# Replacing residues in a nanobody against pyrimidine/purine nucleoside phosphorylase

Target, pyrimidine/purine nucleoside phosphorylase: MSQFENVTIIKKANVYYDGKVTSRSILFQDGSKKTLGILMPGQYDFGTDEKEIMEILDGELLVKLPGQEVWSEIKGGQSFEVPAKSRFQMDVKKISDYCCSYIQNS

Starting nanobody, numbered sequentially along the chain: QVQLVESGGGVVQPGRSLRLSCAASGSNFLINEMGWYRQAPGKQRELVASIPHEFRIENYADSVKGRFTISRDNSKNTMYLQMNSLKPEDTAVYYCYATAYVIDSSGLVEEYNYWGQGTQVTVSS

Structure prediction before any mutation:
Amino acid sequence: MSQFENVTIIKKANVYYDGKVTSRSILFQDGSKKTLGILMPGQYDFGTDEKEIMEILDGELLVKLPGQEVWSEIKGGQSFEVPAKSRFQMDVKKISDYCCSYIQNS
Amino acid sequence: QVQLVESGGGVVQPGRSLRLSCAASGSNFLINEMGWYRQAPGKQRELVASIPHEFRIENYADSVKGRFTISRDNSKNTMYLQMNSLKPEDTAVYYCYATAYVIDSSGLVEEYNYWGQGTQVTVSS
């Protein structure tokens, strides 16, 4: 979807790696959270607690998912899932605009 | 309101390990960032490690990098600090720290800072 309705936007930004990764938290009425953010070009190693769905709205990156030996190319308009309690790596080639959704098990 | 309760402190010999735990409890809250601070006698409280919710991007003080590992389990609102290769210089009171979004009855969301009571870690030389 290209828009969110009836959400709470937390004004204070999340800022990591001296600004190379930034986002804002979006709280939904059902108690769920998403983040909307920007990844600057670079290499990242991220962890998950909950399962995550990464939607790349615009940009270009390579992702190495848990249990895979190869990197997959992801461009704007594509998504990928990361299992709960795992780690994944990204090699961001172009500034990438993302939405991250946090999915509880069950 | 949110309460933070630490556990796992104790007395150990240099080179040994300890694991600290911090559990958050309360109502109508969502934990955002969690972390550990420590305060040795006569020193200022200093950050040891922190971990935000997003991407579990861990931050560590230079003095503990490679020896300490922070983690969190959001389903239990609990955070852990694995402290390996402990040194006498790690002797301090360790405080759990968290920020949380608290939602009131009108739907207003505010972010608050919370601290635990502290747990003593002593590394005897």

All structures and outcomes described here were predicted by computation, and none was measured.

## Design 1: H53→W/R56→N/V109→S

With H53→W/R56→N in CDR2 and V109→S in CDR3, the nanobody was expected to be a much weaker binder than its parent, the starting sequence. Binder H53 had hydrogen-bonded to target K33 and E50, while binder R56 had lain along target G47, T48 and D49, and binder V109 against target T8. The new design could not be placed reliably on the target, and no one replacement could be blamed.

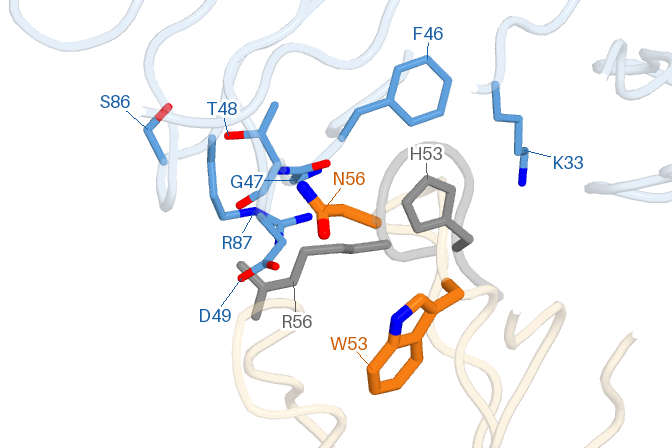
R56→N/H53→W laid onto the parent's pose near target K33, T48 and D49, with old side chains gray, new ones orange and target residues blue. Here and below, any dashes link polar atoms that lie close in one sampled model; the text follows the consensus of the predictions, so the two can differ.

## Design 2: F55→D

The CDR2 replacement F55→D was far inferior by the score. The phenylalanine had nestled among target F46, M54, F88 and Y98, its backbone hydrogen-bonded to that of target G47. No dependable complex emerged with aspartate, probably because a small, charged side chain fills this hydrophobic pocket poorly and is costly to strip of water.

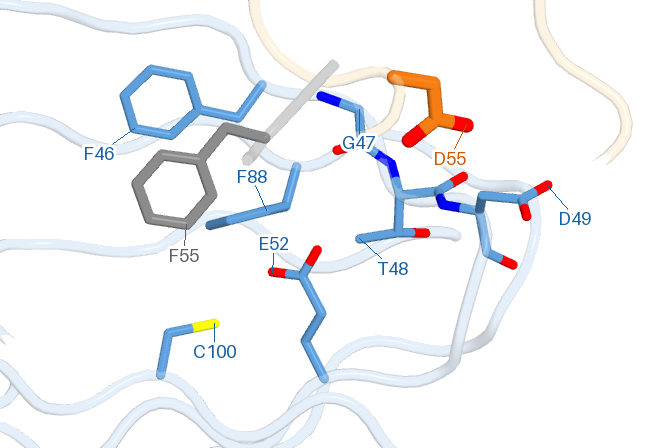
F55→D superimposed on the parent's pose, near target F46, G47 and F88.

## Design 3: L30→M/F55→W/V109→I

Combining L30→M/F55→W/V109→I gave a much weaker expected binder. Binder L30, in CDR1, had only grazed target L27 and K33, whereas binder F55 had occupied the pocket. Tryptophan may have been too bulky there, but the binding geometry was uncertain and the other replacements could have contributed.

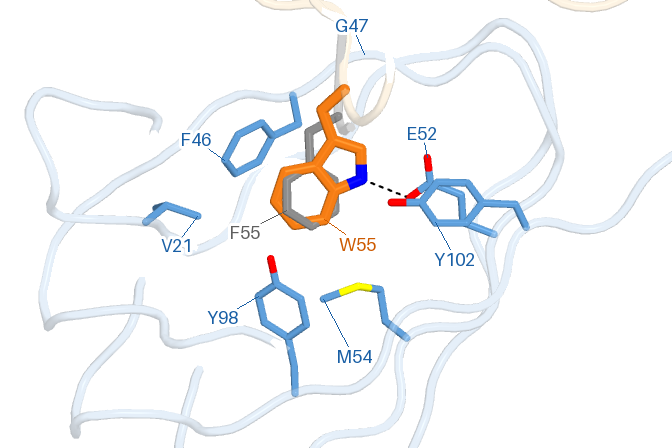
F55→W with target F46, M54 and Y98.

## Design 4: E54→L/R56→I/E58→R

By the score, the CDR2 combination E54→L/R56→I/E58→R was far inferior. Binder E54 had hydrogen-bonded to target S23, T35 and Y98, and binder E58 had formed a salt bridge with target R87. Leucine's side chain cannot make those bonds, and arginine reversed the charge at 58, although no trustworthy structure showed the consequences.

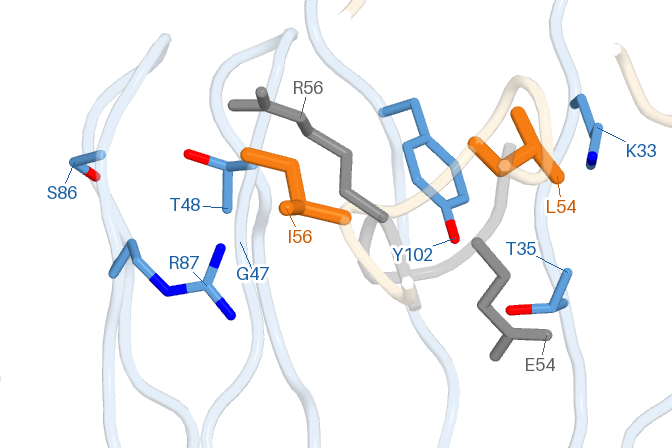
E54→L/R56→I laid onto the parent's pose, beside target T35, G47 and T48.

## Design 5: E54→H

E54→H alone was expected to make a much weaker binder. The design found no convincing position on the target. Histidine can form hydrogen bonds, but its largely neutral ring presumably could not reproduce those that glutamate had made with three target hydroxyl groups.

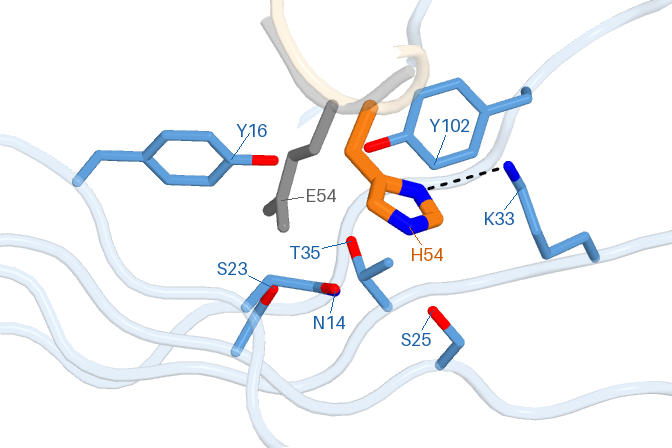
E54→H among target Y16, S23 and T35.

## Design 6: E54→D/R56→G/E58→P

The design carrying E54→D/R56→G/E58→P proved far inferior by the score. Its contacts could not be modelled with confidence. Aspartate kept the charge at binder position 54 but shortened its reach, while flexible glycine and rigid proline could each have disturbed the shape of CDR2.

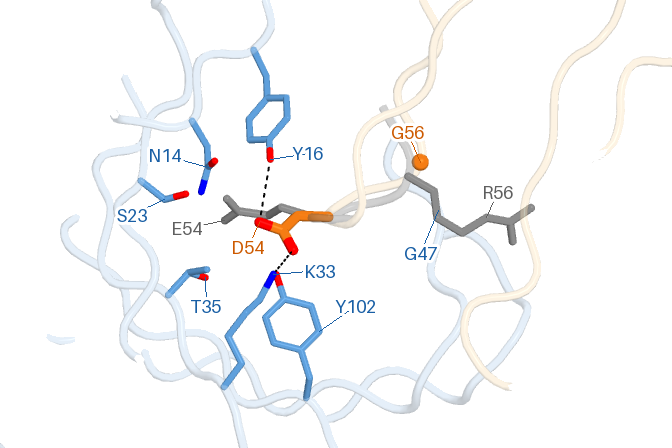
E54→D/R56→G near target S23, T35 and G47.

## Design 7: P52→A

P52→A, in CDR2, was expected to make a much stronger binder, and this design became the parent. Alanine rested against target Y16 just as proline had, so the contact changes lay elsewhere. Binder N32 gained a hydrogen bond to target N14. Binder R56 and R72 formed salt bridges with target D49, which no longer sat close to the like charge of binder D73.

Binder R56 gave up its hydrogen bond to the target T48 backbone, and binder E58 its salt bridge with target R87. Proline restricts the backbone, so removing it plausibly let the loop and its neighbours settle more favorably.

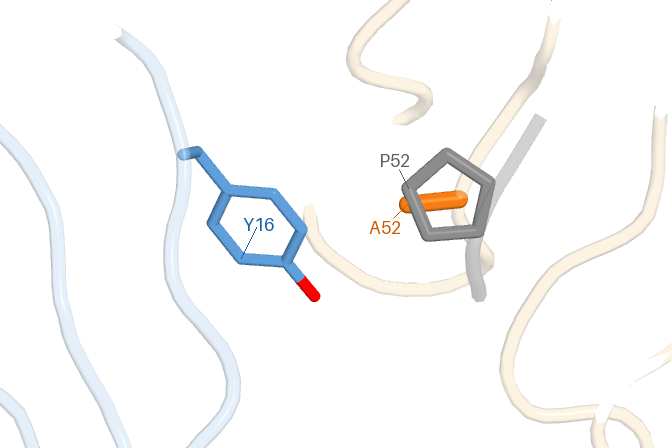
P52→A beside target Y16.

## Design 8: E54→H/F55→Y/R56→Y

Against the new parent, E54→H/F55→Y/R56→Y was far inferior by the score. The replaced residues had supplied hydrogen bonds, pocket packing and a salt bridge to target D49, respectively. Altering all three together left no reliable picture of the complex.

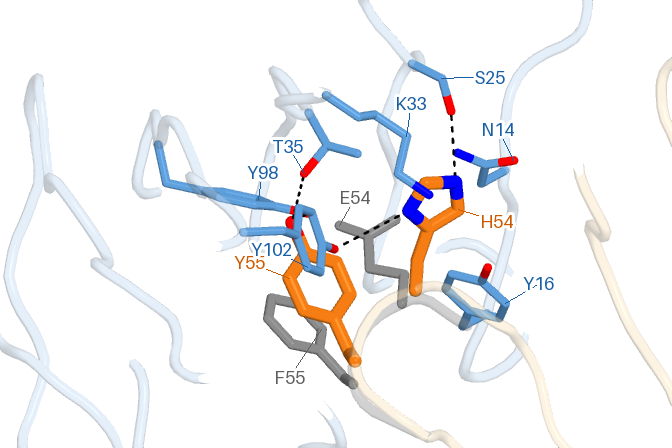
F55→Y/E54→H with target Y16, T35 and Y98.

## Design 9: F55→M/I57→A/V109→I

A much weaker binder was expected from F55→M/I57→A/V109→I. Methionine kept the pocket partners of phenylalanine, but binder A57 lost contact with target Y17, and binder I109 with target I10. Extra hydrogen bonds from binder E54 and R56 did not compensate. Poorer hydrophobic packing was a likely cause, though it could not be traced to one position.

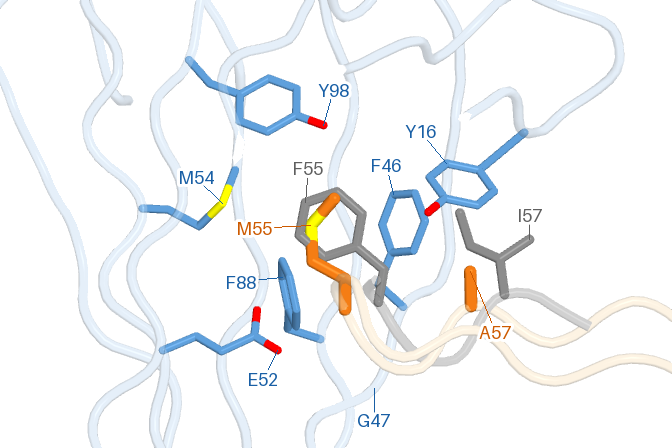
F55→M/I57→A among target Y16, F46, M54 and F88.

## Design 10: S105→D

S105→D, in CDR3, was about level with the parent by the score and was not kept. Neither serine nor aspartate touched the target consistently, so the added charge apparently had nothing to act on.

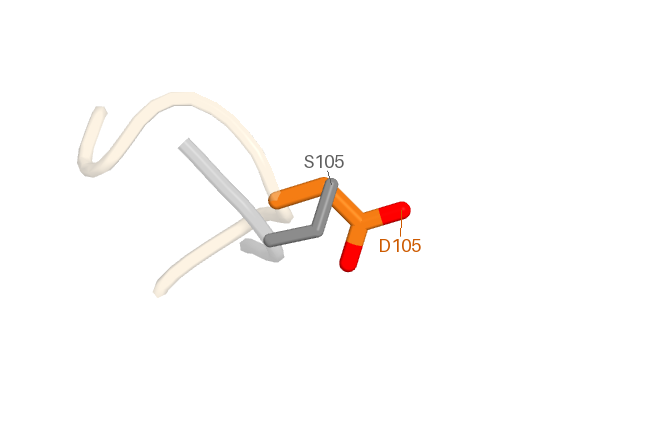
S105→D, with no target residue near enough to draw.

## Design 11: E111→V

With E111→V in CDR3, the nanobody was expected to bind about as well as the parent, which was retained. Glutamate had only brushed target K12. Valine leaned on target I10, but binder V109 lost its own contact with that residue, suggesting an even exchange.

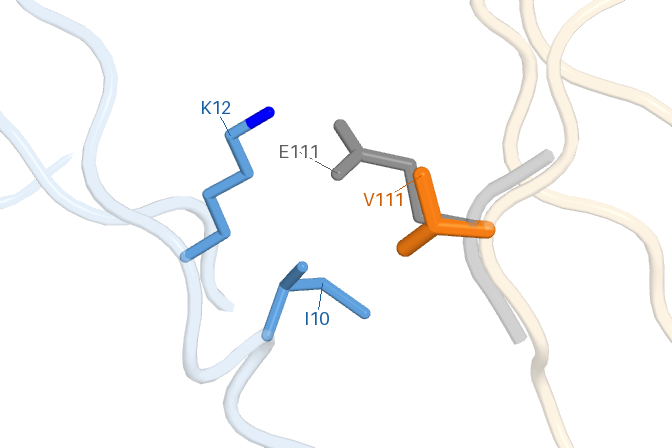
E111→V near target I10 and K12.

## Design 12: F55→Y

On its own, F55→Y was far inferior by the score. Tyrosine retained the pocket contacts and the backbone bond to target G47, and also touched target E52. Lost contacts therefore did not explain the result. The added hydroxyl may have crowded the pocket or been buried without a good hydrogen-bonding partner.

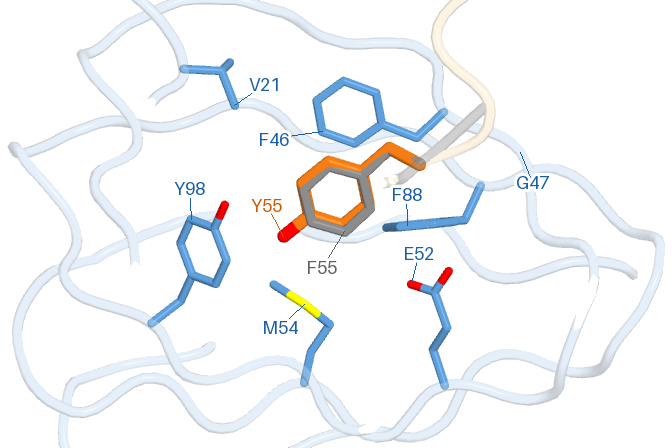
F55→Y among target F46, E52, M54, F88 and Y98.

## Design 13: I57→G/E58→Y/Y101→A

I57→G/E58→Y/Y101→A yielded a much weaker expected binder. Binder I57 had packed against target Y16, Y17 and F46, whereas the new G57 and Y58 merely skimmed target Y16. In CDR3, binder A101 kept contact with target L27 but lost target I10 and the hydrogen bond to target S25. New polar contacts from binder E33 and E54 seemingly could not offset the thinning of two packed patches.

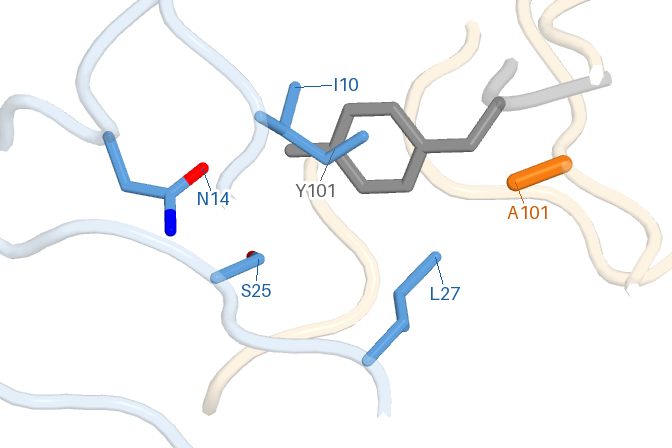
Y101→A facing target I10, S25 and L27.

## Design 14: I57→R

By the score, I57→R was far inferior to the parent. Arginine still met target Y16, Y17 and F46, and added hydrogen bonds to target Y17 and the target D45 backbone. However, binder N32 and Y101 lost hydrogen bonds, and binder R72 its salt bridge. Fitting a long, charged side chain onto this aromatic patch may have displaced the rest of the interface.

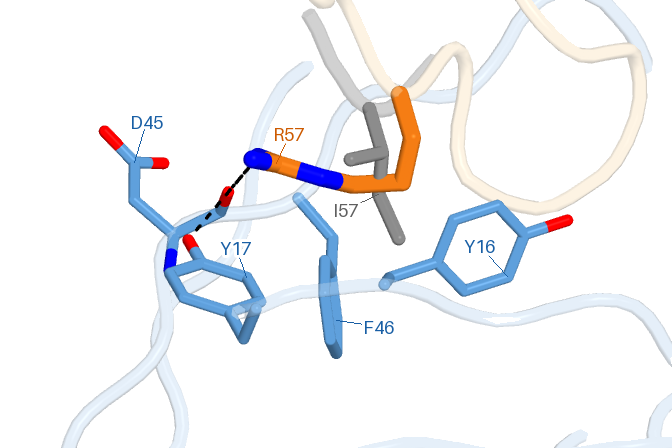
I57→R with target Y16, Y17, D45 and F46.

## Design 15: E110→D

E110→D left the expected binding essentially unchanged and was not carried forward. This CDR3 position made no lasting contact with the target in either form, which probably made the length of the acid unimportant.

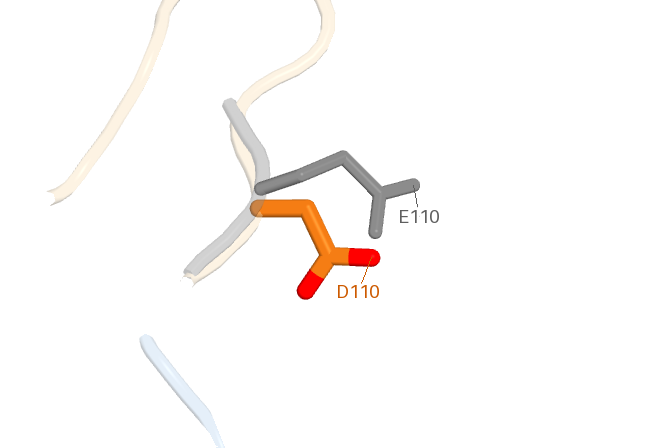
E110→D, with no target residue within drawing range.

## Design 16: N32→D/E54→D/Y101→N

The combination N32→D/E54→D/Y101→N was expected to be a much weaker binder. Both new aspartates formed salt bridges with target K33. Yet binder D54 traded hydrogen bonds with target T35 and Y98 for ones with target N14 and Y102, and binder N101 scarcely reached target I10. The new charge pairs appeared to be worth less than the original bonds and the tyrosine's packing.

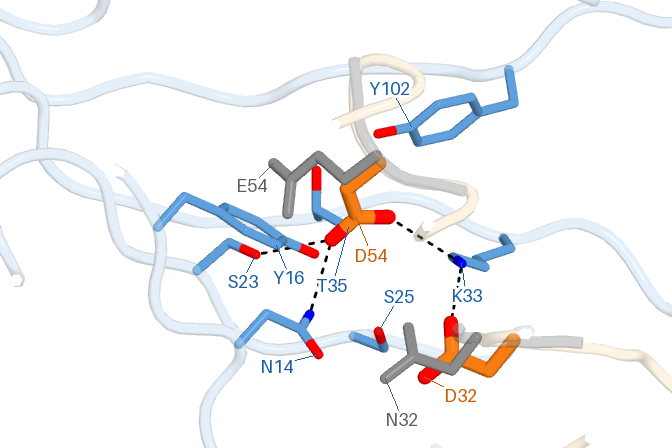
E54→D/N32→D near target N14, S23, K33 and Y102.

## Design 17: I57→T

I57→T was inferior by the score. Threonine held on to target Y16 but lost target Y17 and F46, and binder N32 lost its bond to target N14. Although branched like isoleucine, threonine is smaller and more polar, and probably covered the aromatic patch less well.

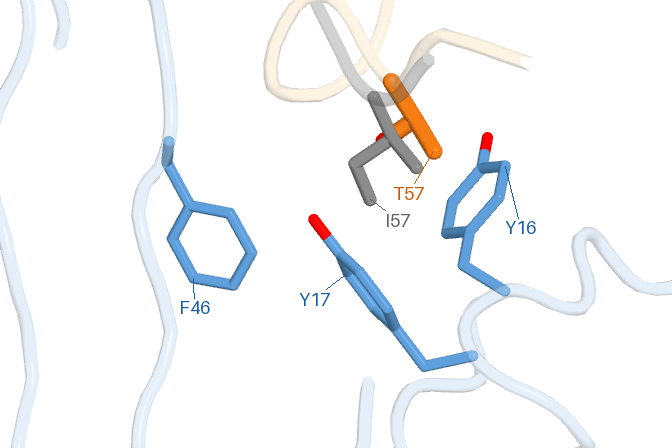
I57→T beside target Y16, Y17 and F46.

## Design 18: R56→L/E58→T/T99→I

R56→L/E58→T/T99→I was superior by the score and became the parent. Binder L56 still lay against target G47 and T48, shedding both arginine's salt bridge with target D49 and its closeness to the positive target R87. Binder positions 58 and 99 stayed without persistent target contacts.

Elsewhere, binder N32 gained a hydrogen bond to target K33, and binder D73 a salt bridge with target K85. Against this, binder D73 again approached target D49, which lost its pairing with binder R72. Relief of repulsion at position 56 may have helped, but none of these replacements was tested alone.

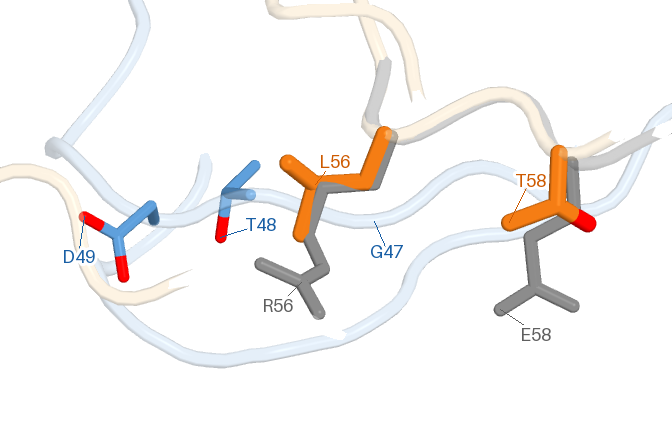
R56→L/E58→T near target G47, T48 and D49.

## Design 19: E110→D/E111→V/Y112→L

The CDR3 combination E110→D/E111→V/Y112→L was comparable to the parent by the score and was not adopted. Binder position 111 exchanged a salt bridge with target K12 for a glancing contact with target I10, while its two neighbours remained without steady contacts. That salt bridge seemed to contribute little.

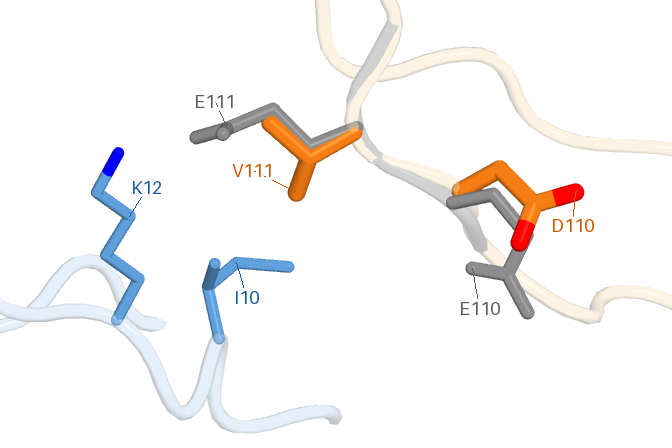
E111→V/E110→D with target I10 and K12.

## The resulting nanobody

Design 18 was the best overall. It carried P52→A/R56→L/E58→T/T99→I, had a confidently modelled interface, and was expected to be a much stronger binder than the starting nanobody.

Its sequence: QVQLVESGGGVVQPGRSLRLSCAASGSNFLINEMGWYRQAPGKQRELVASIAHEFLITNYADSVKGRFTISRDNSKNTMYLQMNSLKPEDTAVYYCYAIAYVIDSSGLVEEYNYWGQGTQVTVSS

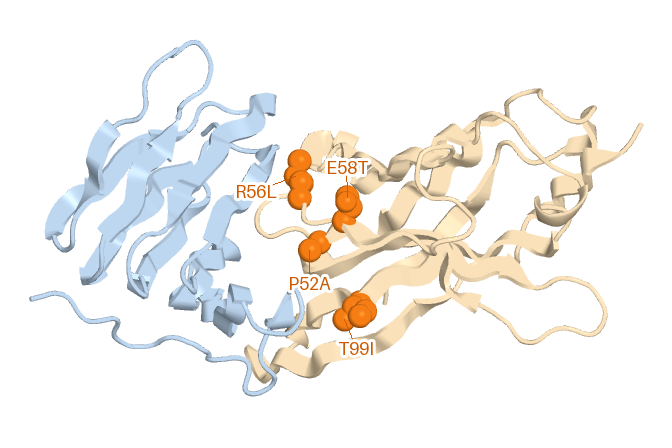
The whole final complex, with the target pale blue, the binder pale orange and side chains that differ from the start as orange spheres.

## What the predictions favored for this target

The predictions favored an interface carried by binder CDR2. Position 54 did best as glutamate, reaching target S23, T35 and Y98. Position 55 did best as phenylalanine, in the pocket of target F46, M54, F88 and Y98, and position 57 as isoleucine, across target Y16, Y17 and F46. Alanine at binder position 52 was the only gain traced to a single replacement, while L56, T58 and I99 were supported as a set. Binder H53, N74 and Y101 added hydrogen bonds and packing, though their individual worth was not isolated.

The clearest things to avoid in the binder were histidine at 54, aspartate or tyrosine at 55, and arginine or threonine at 57. Every combination that altered these positions also fared poorly, even when it gained hydrogen bonds or salt bridges. Binder positions 105 and 110 to 112 tolerated the replacements tried but offered no predicted advantage.